# Side-chain requirements for a minibinder against a Tistrella ArsR family regulator

The chosen site on this ArsR family transcriptional regulator from Tistrella posed a problem of mixed chemistry. Exposed aromatic and aliphatic side chains lay among amides, hydroxyls and charges of both signs, so a binder had to cover nonpolar surface without stranding polar groups. No binding was measured, and all structures and outcomes described here came from computational prediction.

Target sequence: MTERDLTDRMDPAAGRRLAILRILIDQDGAANESVIGTNLWALQYRGLASAPDTVRADLDHLRDAGLVRTDWYRGMVMGAEITPRGRLYLRRQVPAVPGVAYPLIGD

Starting 74-residue minibinder: MEFVEAYIQDKKGNVLKKISLSEVPAELMELAFELAEENKRFSGFPGSPIWIRLPDGNVLYLVPKEFKKRLEEQ

The two are predicted to dock like this:
């Protein structure tokens, strides 16, 4: 584990963003922001860590990194879908990106 | 799906006020029911809350009966 990987694991946002990718896999590849927030809450991300702005910012980060794509439903609700690159990220088949924890071997 | 509580929250999730379900515009209740049906298929947590972003930037937060029951069991 590199120093950068350790720093990402110590950063709660980086861990949360990796969790979002796993949530999307569990949701058959796609979910809206309220489903994502509820699943983060169930994984013990509480308070601000699963709030609307936090989920939105995490999705923006993941979209900018190419790991998810996002759409708007009626301009009111953001939906997210994991990309092929995001699926490869979960298998360590593409390089680690800043601000998203990298899965450990055996995860 | 049955909603039991409604709140106006800010973008950070702070409750600004609780409102009655009858105060929620019918168009937004219709959207909430559509999202709840979609969520049944994809949620790993039954009865996920629904949040709908309002034009002023605040969020309408709707609490399903199942979610409130689960909170009370914690």
């Amino acid at each position: 584990m590199t120093e950068r990987d350790l720093t990402d694991r110590m950063d709660p946002a980086a861990g949360r963003r990796l969790a979002i990718l796993r949530i999307l896999i569990d949701q058959d590849g796609a979910a809206n922001e309220s489903v994502i927030g509820t699943n983060l809450w169930a994984l013990q991300y509480r308070g601000l860590a699963s709030a609307p702005d936090t989920v939105r910012a995490d999705l923006d980060h993941l979209r900018d990194a190419g790991l998810v794509r996002t759409d708007w439903y009626r301009g009111m609700v953001m939906g997210a879908e994991i990309t092929p690159r995001g699926r490869l990220y979960l298998r360590r088949q593409v390089p680690a990106v800043p601000g998203v924890a990298y899965p450990l071997i055996g995860d | 799906m049955e909603f039991v509580e409604a709140y106006i929250q800010d973008k950070k999730g702070n409750v600004l006020k609780k409102i009655s379900l009858s105060e929620v515009p019918a168009e937004l209740m219709e959207l909430a029911f559509e999202l709840a049906e979609e969520n049944k298929r994809f949620s790993g947590f039954p009865g996920s809350p629904i949040w709908i972003r309002l034009p002023d930037g605040n969020v309408l937060y709707l609490v399903p009966k199942e979610f409130k029951k689960r909170l009370e069991e914690q």

Each round introduced one or two substitutions into the baseline, the best design up to that point. All substitutions refer to the binder.

## The first binder helix

In round 1, L31G/L71H yielded a binder predicted to be looser, and the starting design remained the baseline. Binder L31 had rested against target Y73, R74 and M76, and L71, in the second helix, against target W41. The variant could not be placed reliably on the target. Glycine removes a side chain and destabilizes helices, while histidine is more polar than leucine, so either could have been responsible.

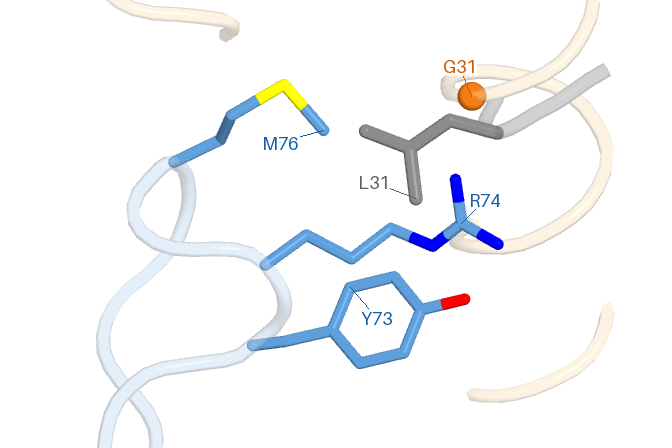
L31G is shown with target Y73, R74 and M76, with the old side chain in gray, the new one in orange and target residues in blue. Each close-up shows one of several predicted models, with close polar atoms joined by dashes; the description keeps to bonds found in a majority of the models.

In round 2, Y7F/L31M was expected to strengthen the complex and became the baseline. Binder M31 met the same target residues as leucine had, while position 7, in the first strand, made no lasting target contact in either form. Flexible methionine may have fitted the patch better, or phenylalanine may have suited the binder's fold, but the contacts did not distinguish these possibilities.

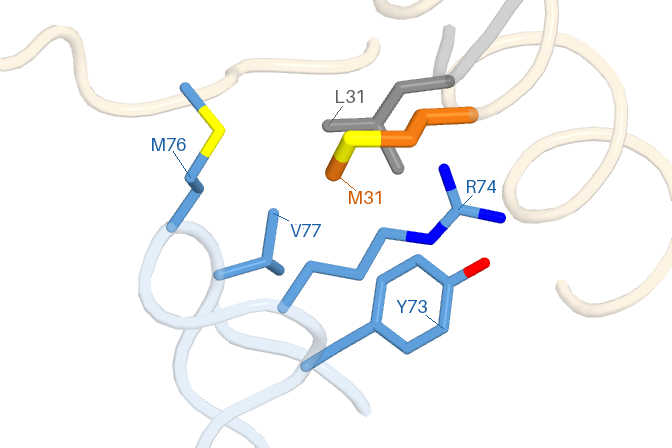
L31M is shown with target Y73, R74, M76 and V77.

Predicted binding under E27L/L35V, in round 3, was preserved, and the baseline was retained. Binder E27 had only grazed target R74, and leucine made no persistent contact there. Binder V35 lay against target Y73 as leucine had, suggesting that a smaller aliphatic group could serve at this position.

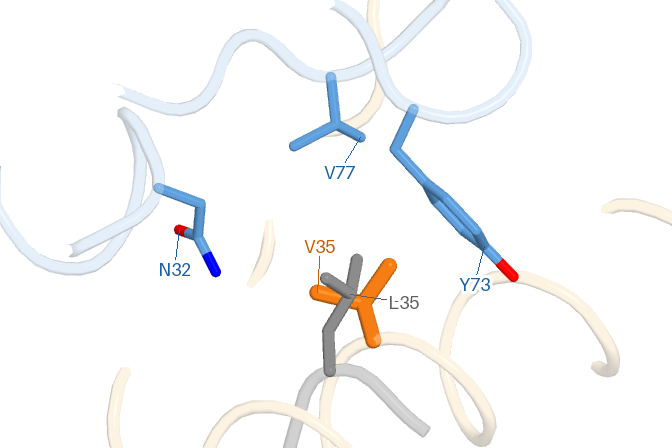
L35V is shown with target N32, Y73 and V77.

## The central loop and third strand

With F42N, in round 4, computed affinity went up, and the substitution was carried forward. Binder F42, in the loop after the first helix, had leaned on target Q27 and D28. Asparagine gave up D28 but stayed against Q27 and formed a hydrogen bond with it. An amide plausibly suited this polar edge better than a phenyl ring did.

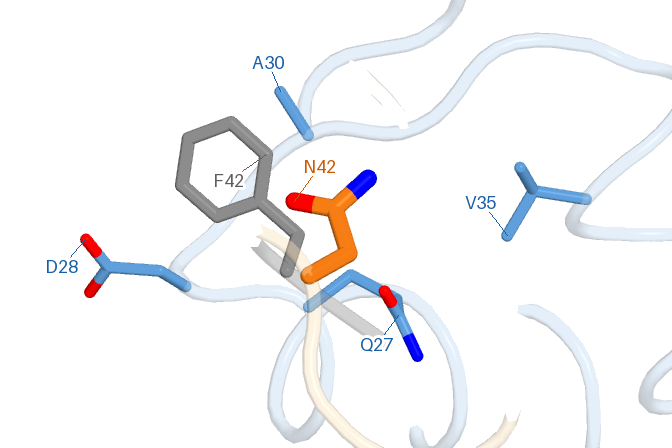
F42N is shown with target Q27, D28, A30 and V35.

The S43P/L54E variant of round 5 was predicted to bind worse and was dropped. Binder S43 had hydrogen-bonded to the backbone of target D26 and, through its own backbone, to target Q27. Proline, which lacks a hydroxyl and restricts the chain, kept only the Q27 bond. Binder position 54 skimmed target M76 before and after, so the cost may have come from the lost bond or from placing a charge in the third strand.

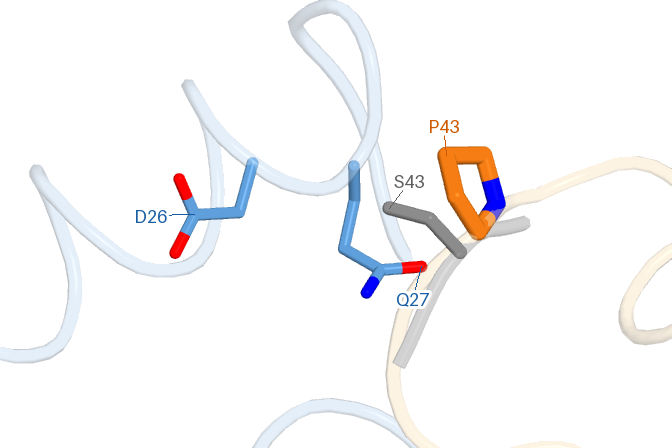
S43P is shown with target D26 and Q27.

In round 6, I50K yielded a far looser binder in the model and was rejected. Binder I50, in the third strand, had made only marginal contact with target S34, yet the lysine variant had no dependable bound arrangement. So slight a contact could hardly explain the loss. Isoleucine may instead have supported the binder's fold, in an environment unsuited to a charge.

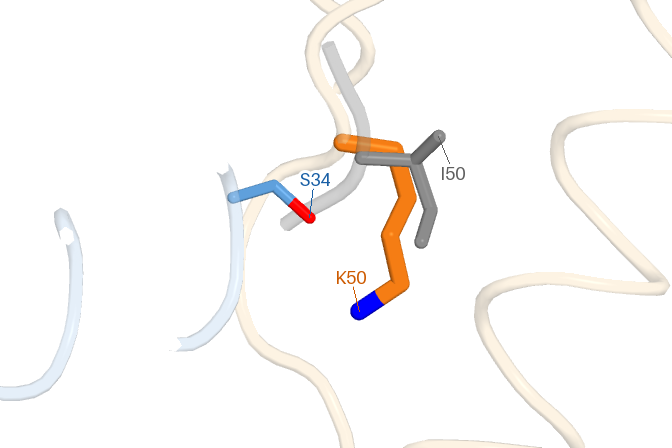
I50K is shown with target S34.

In round 7, G44S/S48V was expected to strengthen the complex, and both loop substitutions entered the baseline. Binder S48 had touched target T38, whereas valine reached both V35 and T38, plausibly covering more nonpolar surface on that target helix. Binder position 44 showed no stable target contact with either residue, although serine could have restrained the loop. Their contributions were not separated.

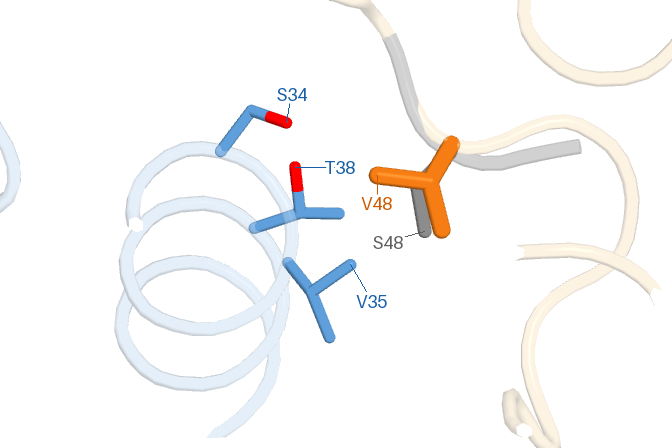
S48V is shown with target S34, V35 and T38.

Modelled binding under R53L, in round 8, was impaired, so arginine stayed. Binder R53, in the third strand, had formed a salt bridge with target E33 and a hydrogen bond to the backbone of target P52. Leucine lost both, while keeping contact with target W72 and the backbone bond to target M76. The polar interactions apparently outweighed any repulsion between arginine and the nearby target R56.

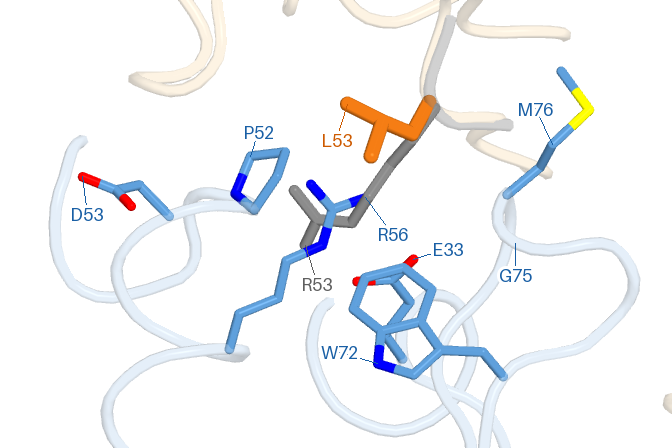
R53L is shown with target E33, P52, D53, R56, W72 and M76.

With N39T/F45K, in round 9, predicted affinity fell sharply, and neither substitution was kept. Binder N39, in the first helix, had hydrogen-bonded to target N32, and threonine retained only the contact with target V35. Binder F45 had spread from the loop over target T38, N39 and A42, none of which lysine engaged consistently. A polar anchor and a nonpolar cover were thus lost together.

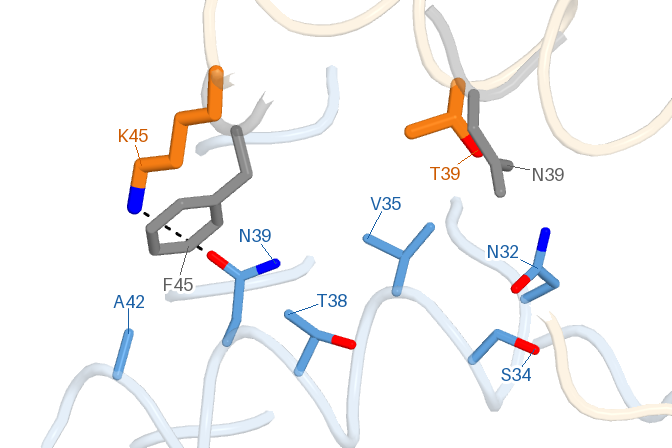
N39T/F45K is shown with target N32, S34, V35, T38, N39 and A42.

## Surfaces around target D53 and N32

The K11R/L35F variant of round 10 was computed to bind worse and was set aside. Binder R11 kept the loop's backbone hydrogen bond to target D53 and added a salt bridge with it, but also approached the like charge of target R56. Binder F35 retained leucine's contacts with target Y73 and V77 and extended to target N32. Repulsion or crowding may have outweighed the added contacts.

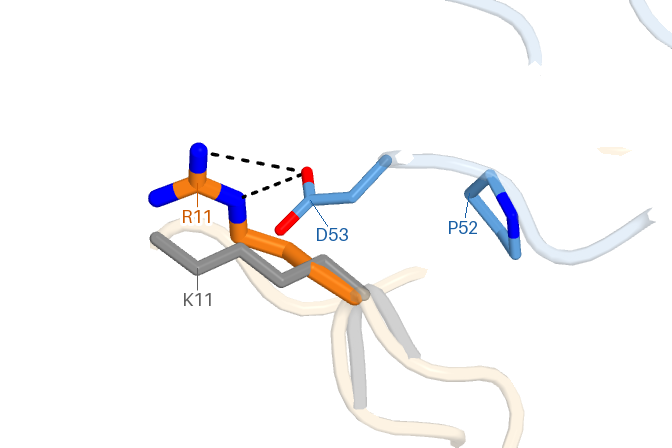
K11R is shown with target P52 and D53.

In round 11, L35Y/N42D yielded a binder predicted to be much looser, leaving the baseline unchanged. Binder L35 had sat against target Y73 and V77, while N42 by then only brushed target Q27. The variant gave no trustworthy model of the complex. Tyrosine may have been too bulky, or aspartate may have been unwelcome near the acidic target residues D26 and D28.

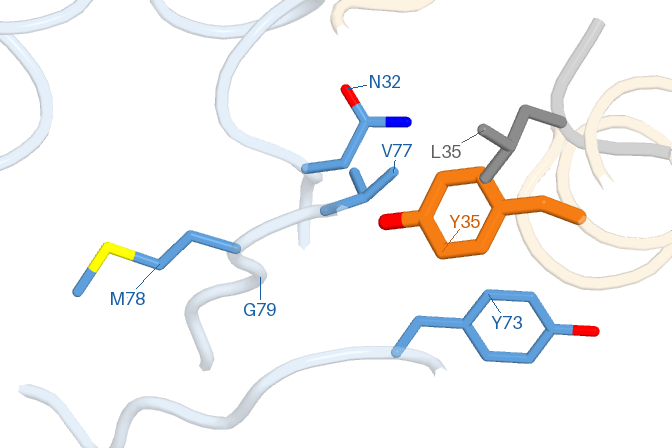
L35Y is shown with target N32, Y73, V77, M78 and G79.

In round 12, K11A/R70Y was expected to strengthen the complex and was adopted. Binder A11 kept both the contact and the backbone bond with target D53, suggesting that neither required lysine. In the second helix, binder R70 had not engaged the target consistently, whereas tyrosine lay against target W41. Binder R53 also gained a salt bridge with target D53, and binder N42 a backbone bond to target Q27. Fuller burial of the tryptophan was a plausible contributor, though it was not tested separately.

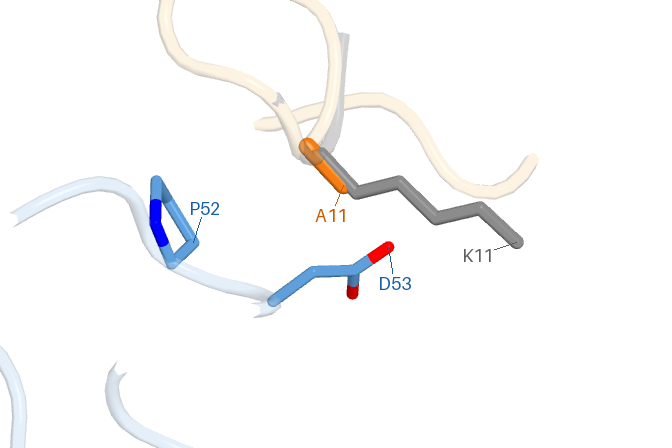
K11A is shown with target P52 and D53.

Predicted binding under N39R/I50K, in round 13, was severely impaired, and the pair was discarded. Binder R39 lost the asparagine's hydrogen bond to target N32 and its contact with target V35, while K50, like isoleucine, scarcely reached target S34. Because I50K alone had caused a large predicted loss, the cost of N39R could not be judged.

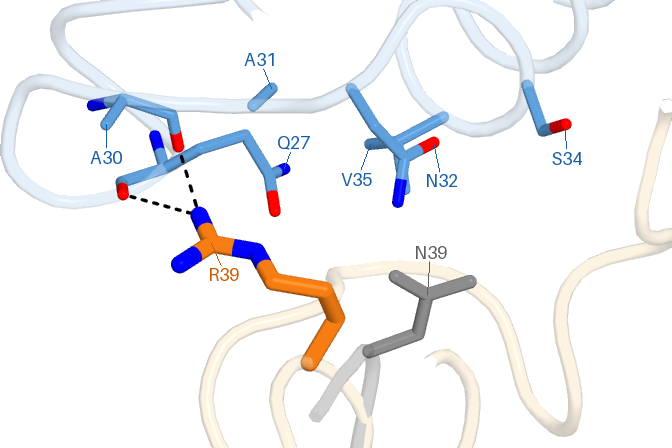
N39R is shown with target Q27, A30, A31, N32, S34 and V35.

## The W41 patch and other nonpolar surfaces

With S43T/F67L, in round 14, computed affinity dropped steeply, and the baseline stood. Binder T43 lacked serine's backbone bond to target Q27, and the neighboring N42 lost its backbone bond as well. In the second helix, leucine failed to maintain the contact that binder F67 had made with target W41. Branching may have distorted the loop, and the smaller side chain may have left the tryptophan less covered.

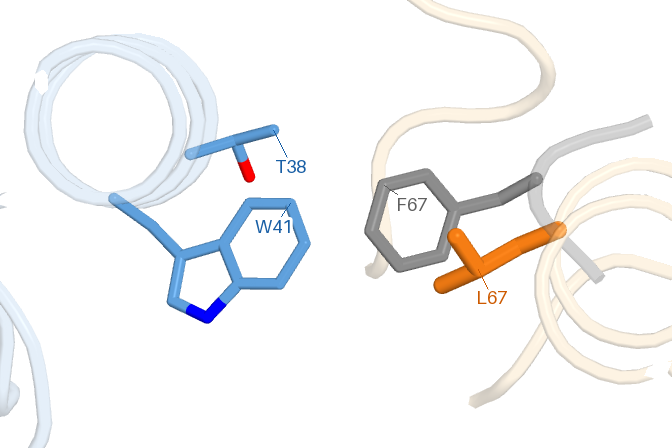
F67L is shown with target T38 and W41.

The M31F/L71I variant of round 15 brought no clear gain or loss in predicted binding and was not adopted. Binder F31 kept methionine's contacts with target Y73, R74 and M76 and added V77. Binder I71 met target W41 as leucine had. Either both substitutions mattered little or their effects offset each other.

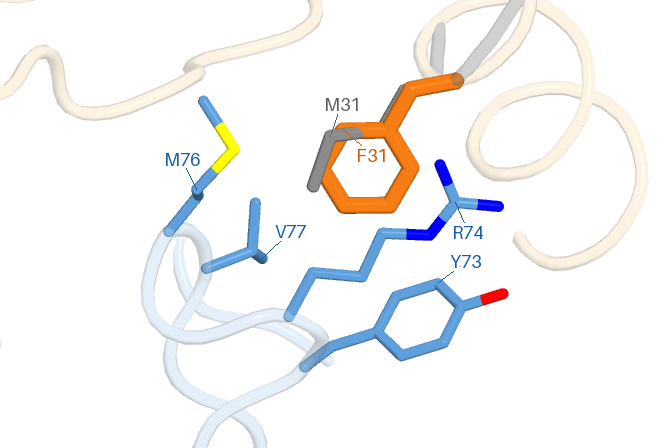
M31F is shown with target Y73, R74, M76 and V77.

In round 16, L35S/F45T yielded a looser binder in the model and was not kept. Binder S35 relinquished target Y73 and V77 and made only glancing contact with target N32. Binder T45 still met target T38 but lacked phenylalanine's reach to A42. Both substitutions put a small hydroxyl-bearing residue in place of a larger hydrophobic one, probably reducing the nonpolar surface buried.

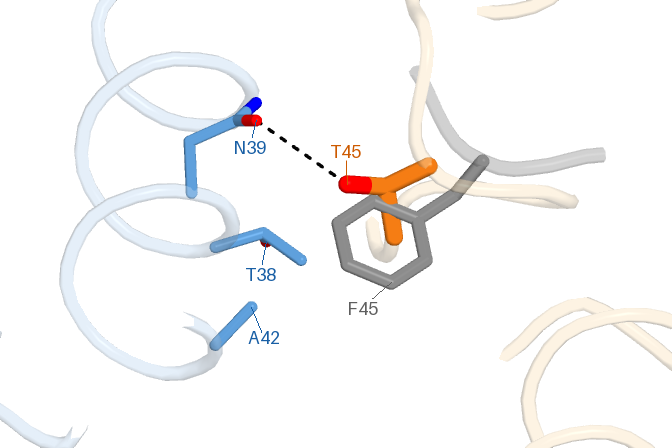
F45T is shown with target T38, N39 and A42.

In round 17, Q9I/M31F was expected to strengthen the complex and became the baseline. Binder Q9, in the first strand, had made no sustained target contact, whereas isoleucine settled against the nonpolar ring of target P52. Binder F31 again added target V77 to its contacts. The neutral result of round 15 hinted that Q9I mattered, but L71I could have masked a benefit of M31F there.

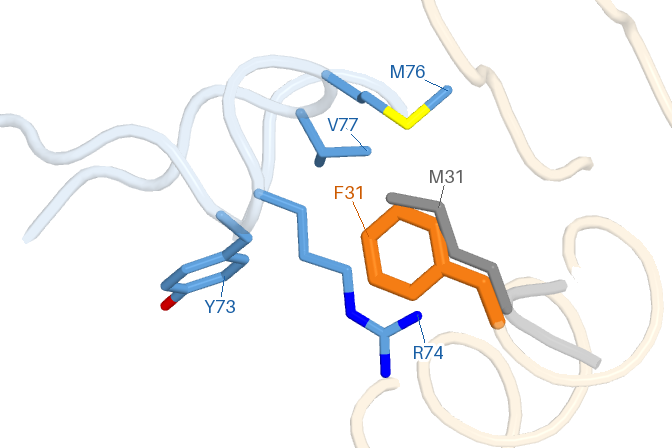
M31F is shown with target Y73, R74, M76 and V77.

Modelled binding under S44G/W51A, in round 18, was preserved, and the baseline was retained. Binder S44 had by then acquired a hydrogen bond to target N39, which glycine lost. Binder W51, in the third strand, had covered target E33, S34, G37, A51, P52 and V55, whereas alanine offered only a backbone bond to target S34. The contacts did not explain why so extensive a loss was tolerated.

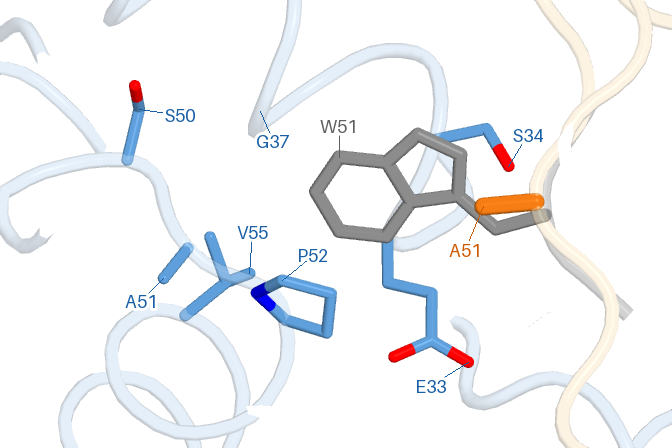
W51A is shown with target E33, S34, G37, S50, A51, P52 and V55.

## The complete interface

The best design was that of round 17, carrying Y7F/Q9I/K11A/L31F/F42N/G44S/S48V/R70Y. It was predicted to bind far better than the starting design, and its interface was modelled with confidence.

Final sequence: MEFVEAFIIDAKGNVLKKISLSEVPAELMEFAFELAEENKRNSSFPGVPIWIRLPDGNVLYLVPKEFKKYLEEQ

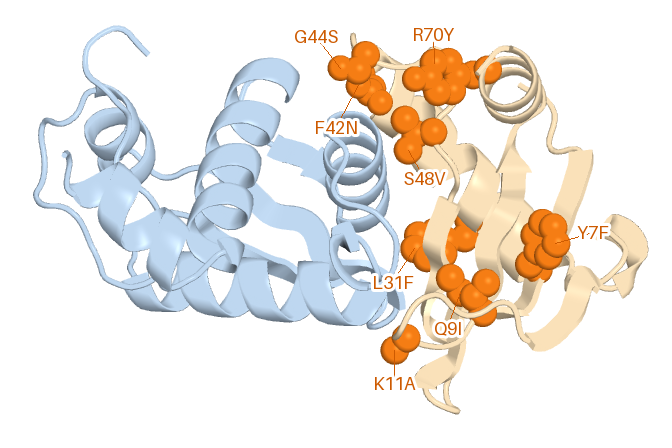
The whole final complex is shown with the target in pale blue, the binder in pale orange and side chains that differ from the start as orange spheres.

The predictions favored hydrophobic cover on several target patches, although this evidence came from paired substitutions. Target W41 was covered by binder F67, Y70 and L71. The target strands bearing Y73, M76 and V77 suited methionine or phenylalanine at binder position 31 and a moderate aliphatic residue at 35. Binder F45 and V48 covered the helix around target T38, and binder I9 met target P52. Binder W51 made broad contacts but appeared replaceable.

Among polar groups, single substitutions favored arginine over leucine at binder position 53, facing target E33, and asparagine over phenylalanine at 42, beside target Q27. The better designs also kept binder N39 for target N32 and binder S43 in the loop, while alanine sufficed at position 11 for the backbone bond to target D53.

The predictions argued most clearly against lysine in place of binder I50. With less certainty, they also disfavored glycine at binder position 31, aromatic residues or serine at 35, aspartate at 42, proline or threonine at 43, and loss of the aromatic rings at 45 and 67.